Side-chain swaps in a nanobody against TPRKB

A phenylalanine on a helix marks this site on the EKC/KEOPS complex subunit TPRKB. An isoleucine, a serine and an arginine share its helix, while a methionine from another helix and several loop residues extend the surface. All structures and binding changes described here are computed predictions, not measurements.

Target sequence: MAAKTINNEIYPDSTITLALFRDVDNTKEIRQCVMDGQFEAAILKSSMIVDPFQVVIAANKAVHQSRVTKTMTKNVHTEILYNLSPTKNISDSFRKFGAGDNDTSVFIAIIDDADHKTFNIVKKTVNGKLVDVNEVSELTDLVAVKKIYKLTDEEMKRSPLDSIVTRIAAKDIMTV

Starting nanobody: EVQLVESGGGLVQAGGSLRLSCVASGIRVRTASLAWYRQPPGNERDWVATILGENLQYADSVKGRFTVSRDNAKNTLYLQMNSLEPEDTATYYCWDDFRFIWGQGTLVTVSS

A model of the two together, with the target as the first chain:
């Protein structure tokens, strides 16, 4: 059971580290640590994630935005939450894609942590069990995913992942 | 301890104005990402406005009528509501985007 680190194919000096924790009892404290600047990470609502690739796409978009333009939000990690959302509503994006206080699982994303310095701090902070990131499919709330992403019955049958990734990629093109 | 406390609600005639306040403690409004939500009777909470740094966002239904602002010295978030309509009747809540904290709410009733 380990974190998964992936290189960014467009920006080869950038990485994303993903980790999934189950049986978490201190999500509020974890979010407080990020808010206080003890470490930088995205603390994602596992139930809204169908596959780790969904997060990779949102994170790669956030890295691109931070290098080419300005982020819409405070930093590259908060931009991941914004990019996961199908809408440009900042507050709703954070509310719907950020881990809530009573969530018993969290999906963690960390930009540029190849040496695991930040991940080791996260691992000490989280009261929970580190599991394989691919277990997130067991935690997905497909009813909520369908509702929030406005997926059709056909999209749900074929590939909710592909439809979600398309919505994330197309968000900035489809304005207003 | 982080708290958000709303005030300024009340009864107002259609076309009138109100200013809501959200006094924060335990956080600094200057650097926070804050929002106003409202809950019409018998309905879910709907997003109204967001302020994050220089980014201001408004729901289409309030754009041009409502203005969000902050006073850093008083650590207070404001919602100026003009040209109020009966459809604006709701309990208005202050929300911290990152800390996931709601205030207690303040009731606004717009009579025709």
């Amino acid at each position: 059971m380990a974190a998964k680190t992936i290189n960014n194919e467009i920006y080869p000096d950038s990485t994303i580290t993903l980790a999934l924790f189950r049986d978490v009892d201190n999500t509020k404290e974890i979010r407080q640590c990020v808010m206080d600047g003890q470490f930088e990470a995205a603390i994602l609502k596992s139930s809204m994630i169908v596959d780790p690739f969904q997060v990779v796409i949102a994170a790669n978009k956030a890295v691109h935005q931070s290098r080419v333009t300005k982020t819409m939000t405070k930093n590259v990690h908060t931009e991941i939450l914004y990019n996961l959302s199908p809408t440009k509503n900042i507050s709703d994006s954070f509310r719907k894609f950020g881990a809530g206080d009573n969530d018993t699982s969290v999906f963690i994303a960390i930009i540029d942590d190849a040496d695991h310095k930040t991940f080791n701090i996260v691992k000490k902070t989280v009261n929970g069990k580190l599991v394989d990131v691919n277990e997130v499919s067991e935690l997905t709330d497909l009813v909520a995913v369908k509702k929030i992403y406005k997926l059709t019955d056909e999209e749900m049958k074929r590939s909710p992942l592909d439809s979600i990734v398309t919505r994330i990629a197309a968000k900035d093109i489809m304005t207003v | 301890e982080v708290q958000l406390v709303e005030s300024g609600g009340g009864l107002v005639q259609a076309g009138g104005s109100l200013r809501l306040s959200c006094v924060a403690s335990g956080i600094r409004v200057r650097t926070a990402s804050l929002a106003w939500y409202r809950q019409p009777p018998g309905n879910e909470r709907d997003w109204v406005a967001t302020i994050l740094g220089e980014n201001l966002q408004y729901a289409d239904s309030v754009k041009g009528r409502f203005t969000v602002s902050r006073d850093n010295a008083k650590n207070t978030l404001y919602l100026q509501m003009n040209s109020l309509e009966p459809e604006d009747t709701a309990t208005y809540y202050c929300w911290d985007d990152f800390r996931f904290i709601w205030g207690q709410g303040t009731l606004v009733t717009v009579s025709s």

Numbering is sequential along each chain, not by an antibody scheme. At the start, the binder's CDR3 residues D97, F98 and F100 surround target F94. In CDR2, T50 hydrogen-bonds to target S91, and L52 and Q57 rest against target I90. Framework residues Y37, W95 and W102 contact target R95. Each round modifies the parent sequence, the best design so far, and is compared with it.

Round 1 makes the CDR3 swap F98V, and the binder is predicted to bind far worse. Valine keeps target M35 and gains a backbone hydrogen bond to target R31, but loses target F94. It is probably too short to bridge the two hydrophobic side chains.

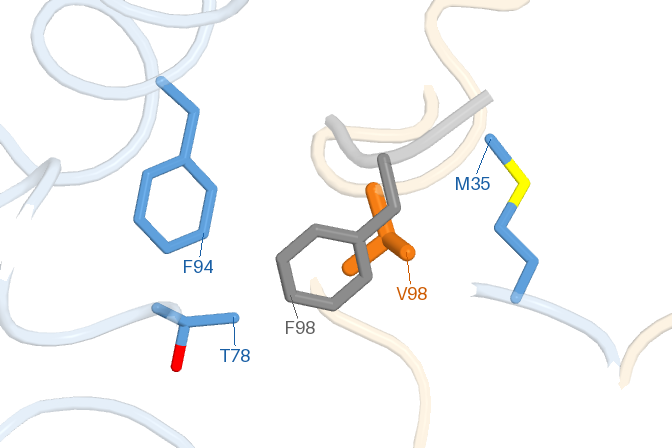
F98V beside target M35, T78 and F94, with the old side chain gray, the new one orange and target residues blue. The close-ups each come from a single predicted structure, whose polar contacts are dashed; the text counts only contacts that most of the models share.

After R28T, N55K and F100M in round 2, the modelled binder holds the target more tightly than the parent sequence does. Binder position 28, in CDR1, makes no lasting contact either way. In CDR2, the longer K55 lies against target M72, which asparagine only grazed. Binder M100 keeps target R31 and G98, trading F94, R95 and G100 for A99, and binder R99 gains a backbone hydrogen bond to target R31. No swap can be credited alone, and all three are carried forward.

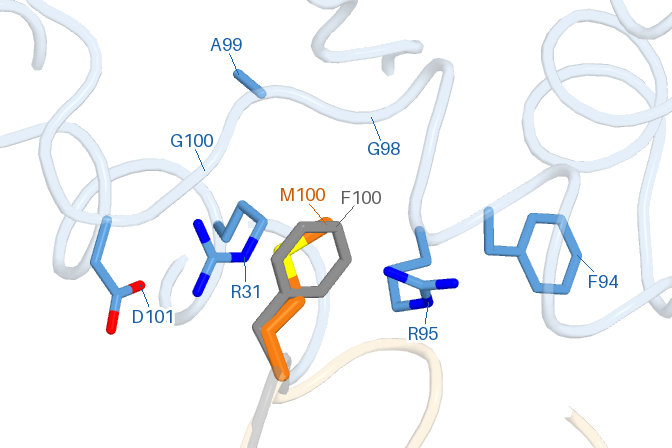
F100M with target R31, F94, R95 and the stretch from G98 to D101.

Round 3 pairs T50D and Q57H in CDR2, and computed affinity declines sharply. In the parent, T50 hydrogen-bonds to target S91, and Q57 to the backbone of target K88 and I90. The variant cannot be placed reliably, so its contacts are unknown. A buried charge or the loss of glutamine's amide could disturb this polar network.

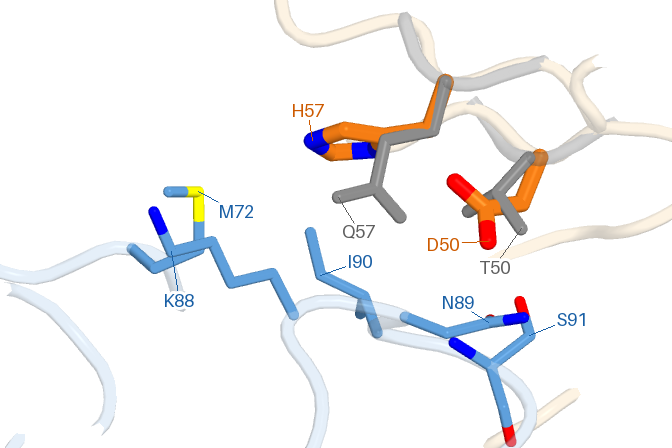
T50D and Q57H laid onto the parent's pose, near target M72 and K88 to S91.

After T31V, F98I and R99Y in round 4, the binder likely binds much more loosely. Binder position 31 still skims target K74, and Y99 keeps arginine's contacts. Binder I98 retains target M35 and F94 but loses target T78 and the backbone bond to R31, while binder L52 leaves target T73. Isoleucine, like valine, branches near the backbone and may fit poorly, though its effect is not isolated.

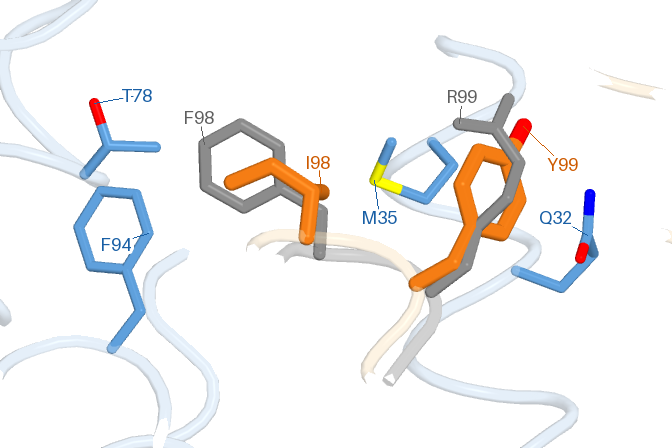
F98I and R99Y with target Q32, M35, T78 and F94.

Round 5 introduces R30S, and the binder is expected to bind about as before. Neither side chain at this CDR1 position engages the target steadily, which may explain the indifference. The swap is not kept.

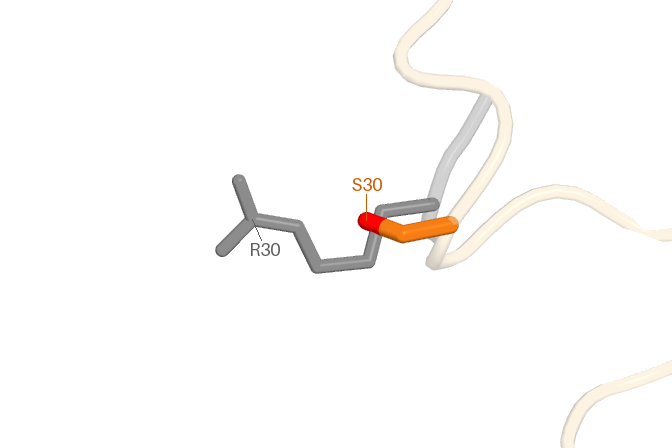
R30S, with no target residue near enough to draw.

With L52T in round 6, the binder is predicted to bind far worse. The parent's leucine sits among target T73, K74 and I90, whereas the variant has no dependable binding geometry. The shorter, more polar threonine probably covers this patch poorly.

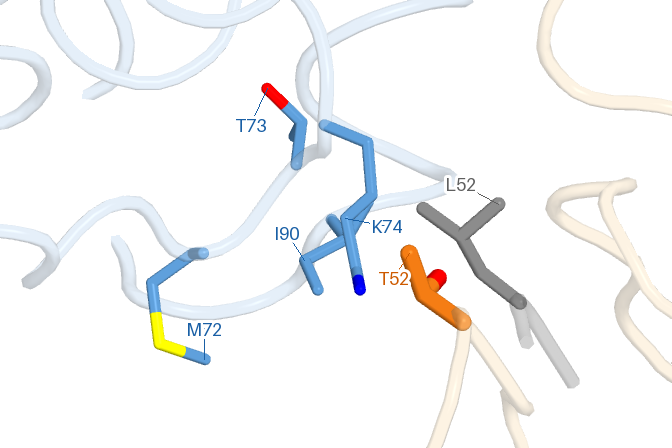
L52T with target M72, T73, K74 and I90.

After Q57I and F98V in round 7, the modelled binder holds on much more loosely than the parent sequence. Binder I57 still touches target I90, but its side chain cannot hydrogen-bond to the target backbone. Binder V98 loses target T78 and F94. Because F98V was costly alone, the share due to Q57I is uncertain.

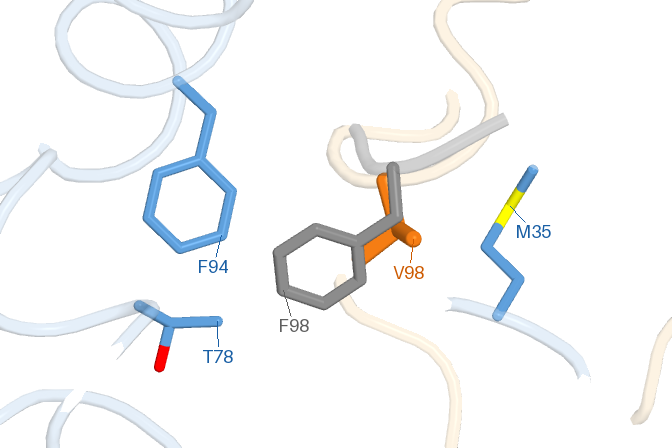
F98V with target M35, T78 and F94.

Round 8 combines D97S and R99S, and computed affinity declines. Binder S97 stays against target F94 but loses the hydrogen bond to target S91. Binder S99 keeps its backbone bond to target R31 but releases M35. Either shortened side chain could contribute.

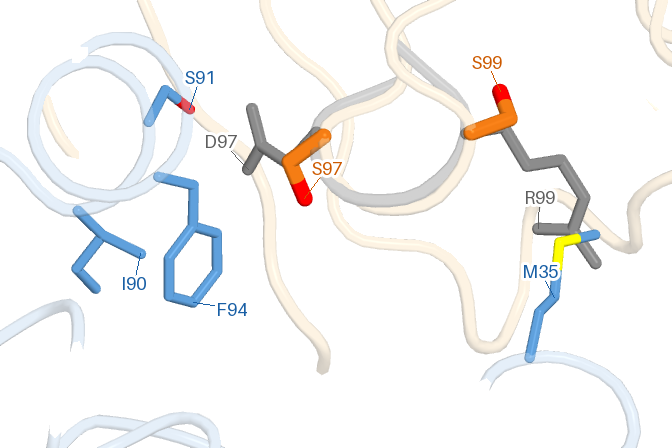
D97S and R99S with target M35, I90, S91 and F94.

After D97S and R99P in round 9, the binder likely binds far more loosely. These positions lose the same contacts as in round 8, and binder F98 also loses its backbone bond to target R31. The two variants differ only at position 99, suggesting that proline's rigid backbone adds strain to CDR3.

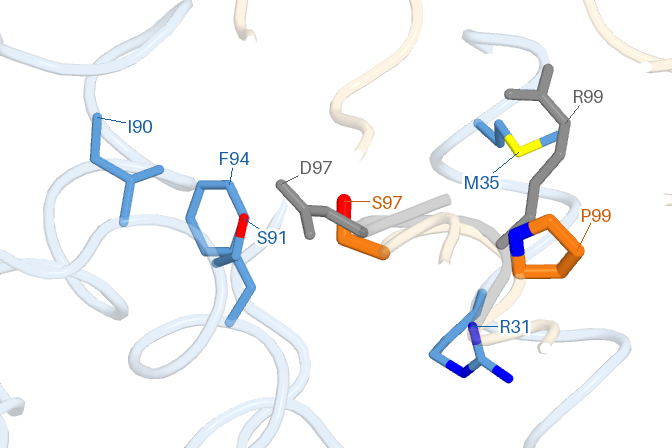
D97S and R99P with target R31, M35, I90, S91 and F94.

Round 10 introduces F98L, and the binder is expected to bind more readily. Leucine gives up the backbone bond to target R31 but still spans target M35, T78 and F94, which neither valine nor isoleucine did. Binder M100 also gains contact with target R95. Reach and shape seem to matter more here than aromaticity. L98 joins the parent sequence.

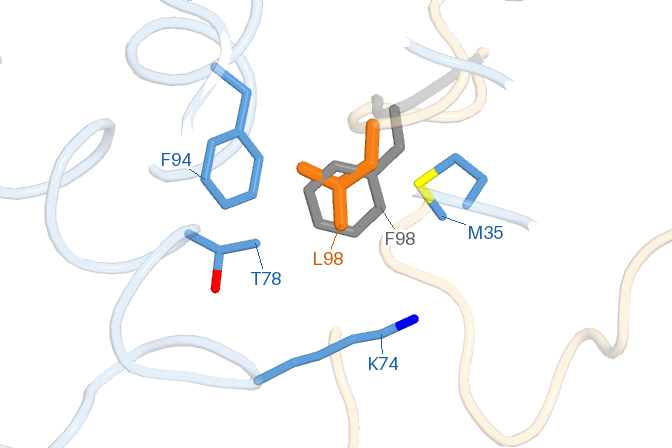
F98L with target M35, K74, T78 and F94.

With L98Y and R99S in round 11, the binder is predicted to bind better. Tyrosine keeps leucine's partners, adds target K74 and hydrogen-bonds to its backbone, presumably through the hydroxyl. Binder S99 preserves the contacts with target R31 and M35, while binder T31 and L52 lose their hold on target K74. Tyrosine's new bond is a plausible source of the gain, but the swaps are not separated. Both are carried forward.

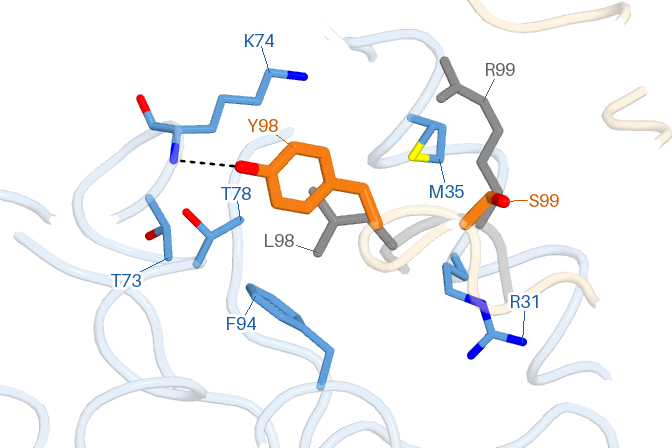
L98Y and R99S with target R31, M35, T73, K74, T78 and F94.

After L34F and L52P in round 12, the modelled hold on the target is much looser than the parent's. Both leucines touch the target only lightly in the parent, and the variant has no reliable placement, so contacts do not explain the loss. Added bulk or a proline may distort the binder's loops.

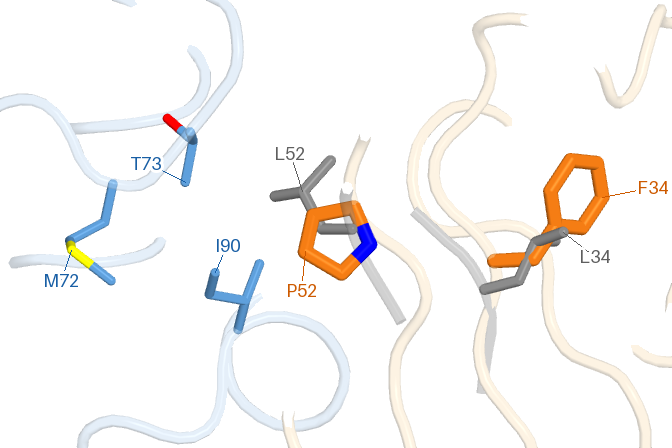
L34F and L52P with target M72, T73 and I90.

Round 13 tests D97I, and computed affinity falls steeply. Isoleucine still lies against target S91 and F94 but cannot supply aspartate's hydrogen bond to S91. Binder Y98 also loses target M35, and new bonds from framework R45 and W47 do not compensate. Together with the serine variants, this suggests a need for a hydrogen-bond acceptor with aspartate's reach.

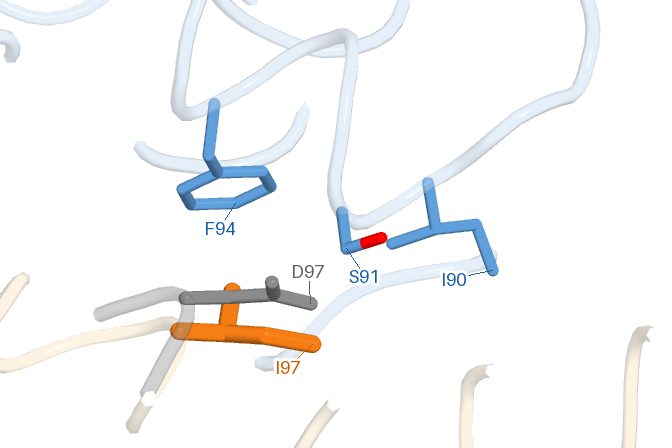
D97I with target I90, S91 and F94.

After S33T, L52W and W95Y in round 14, the binder likely binds far more weakly. Binder positions 33 and 95 keep their contacts. Binder W52 settles against target M72 and I90 and bonds to the M72 backbone, but binder Y37 and Y98 lose their bonds to the backbone of target D92 and K74, respectively. The bulky indole may shift the interface, although the other swaps could also be responsible.

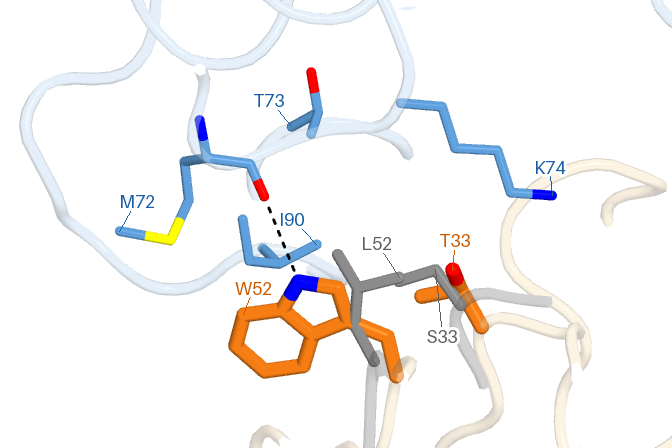
L52W and S33T with target M72, T73, K74 and I90.

Round 15 introduces L34V, S99A and I101L, and the binder is expected to bind much less readily. Binder V34 loses a faint contact with target S91, binder A99 keeps serine's contacts, and binder position 101 still has no steady partner. Binder Y98 slips off target M35. These small changes do not clearly explain so large a drop.

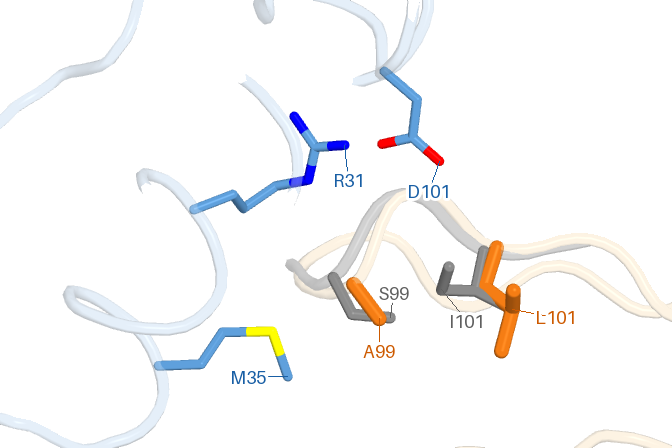
S99A and I101L with target R31, M35 and D101.

The best design overall comes from round 11 and differs from the start by R28T, N55K, F98Y, R99S and F100M. It is predicted to bind far better than the starting nanobody, with a confidently modelled interface.

Final sequence: EVQLVESGGGLVQAGGSLRLSCVASGITVRTASLAWYRQPPGNERDWVATILGEKLQYADSVKGRFTVSRDNAKNTLYLQMNSLEPEDTATYYCWDDYSMIWGQGTLVTVSS

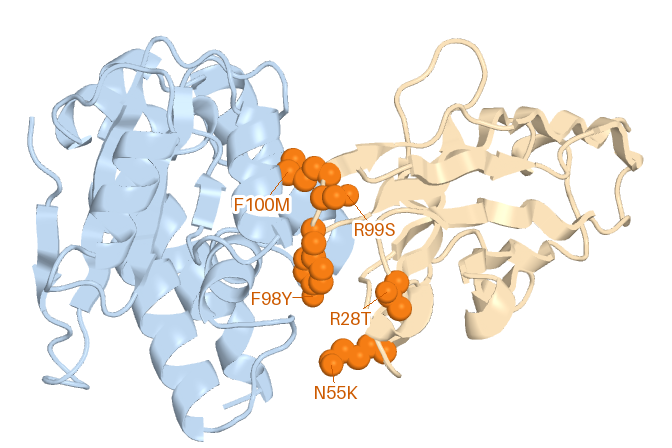
The final complex, with the target pale blue, the binder pale orange and side chains that differ from the start as orange spheres.

Against this target, the predictions favor a side chain at binder position 98 that spans target M35, T78 and F94. Leucine does so, and tyrosine also reaches the backbone of target K74. They favor aspartate at binder position 97, bonded to target S91, and retaining binder T50, L52 and Q57 near target K88 to S91, although positions 50 and 57 are never changed alone. The favored design also places the long side chains of binder K55 and M100 against target loops, with a small serine at position 99 bonding through its backbone to target R31. Its unaltered framework sets Y37, W95 and W102 around target R95, W47 on target N89, and E44 in a salt bridge with target K147. The predictions disfavor valine at binder position 98, isoleucine at 97 and threonine at 52. On the weaker evidence of combined swaps, they also disfavor isoleucine at 98, serine at 97, proline at 52 or 99, tryptophan at 52 and replacing binder L34.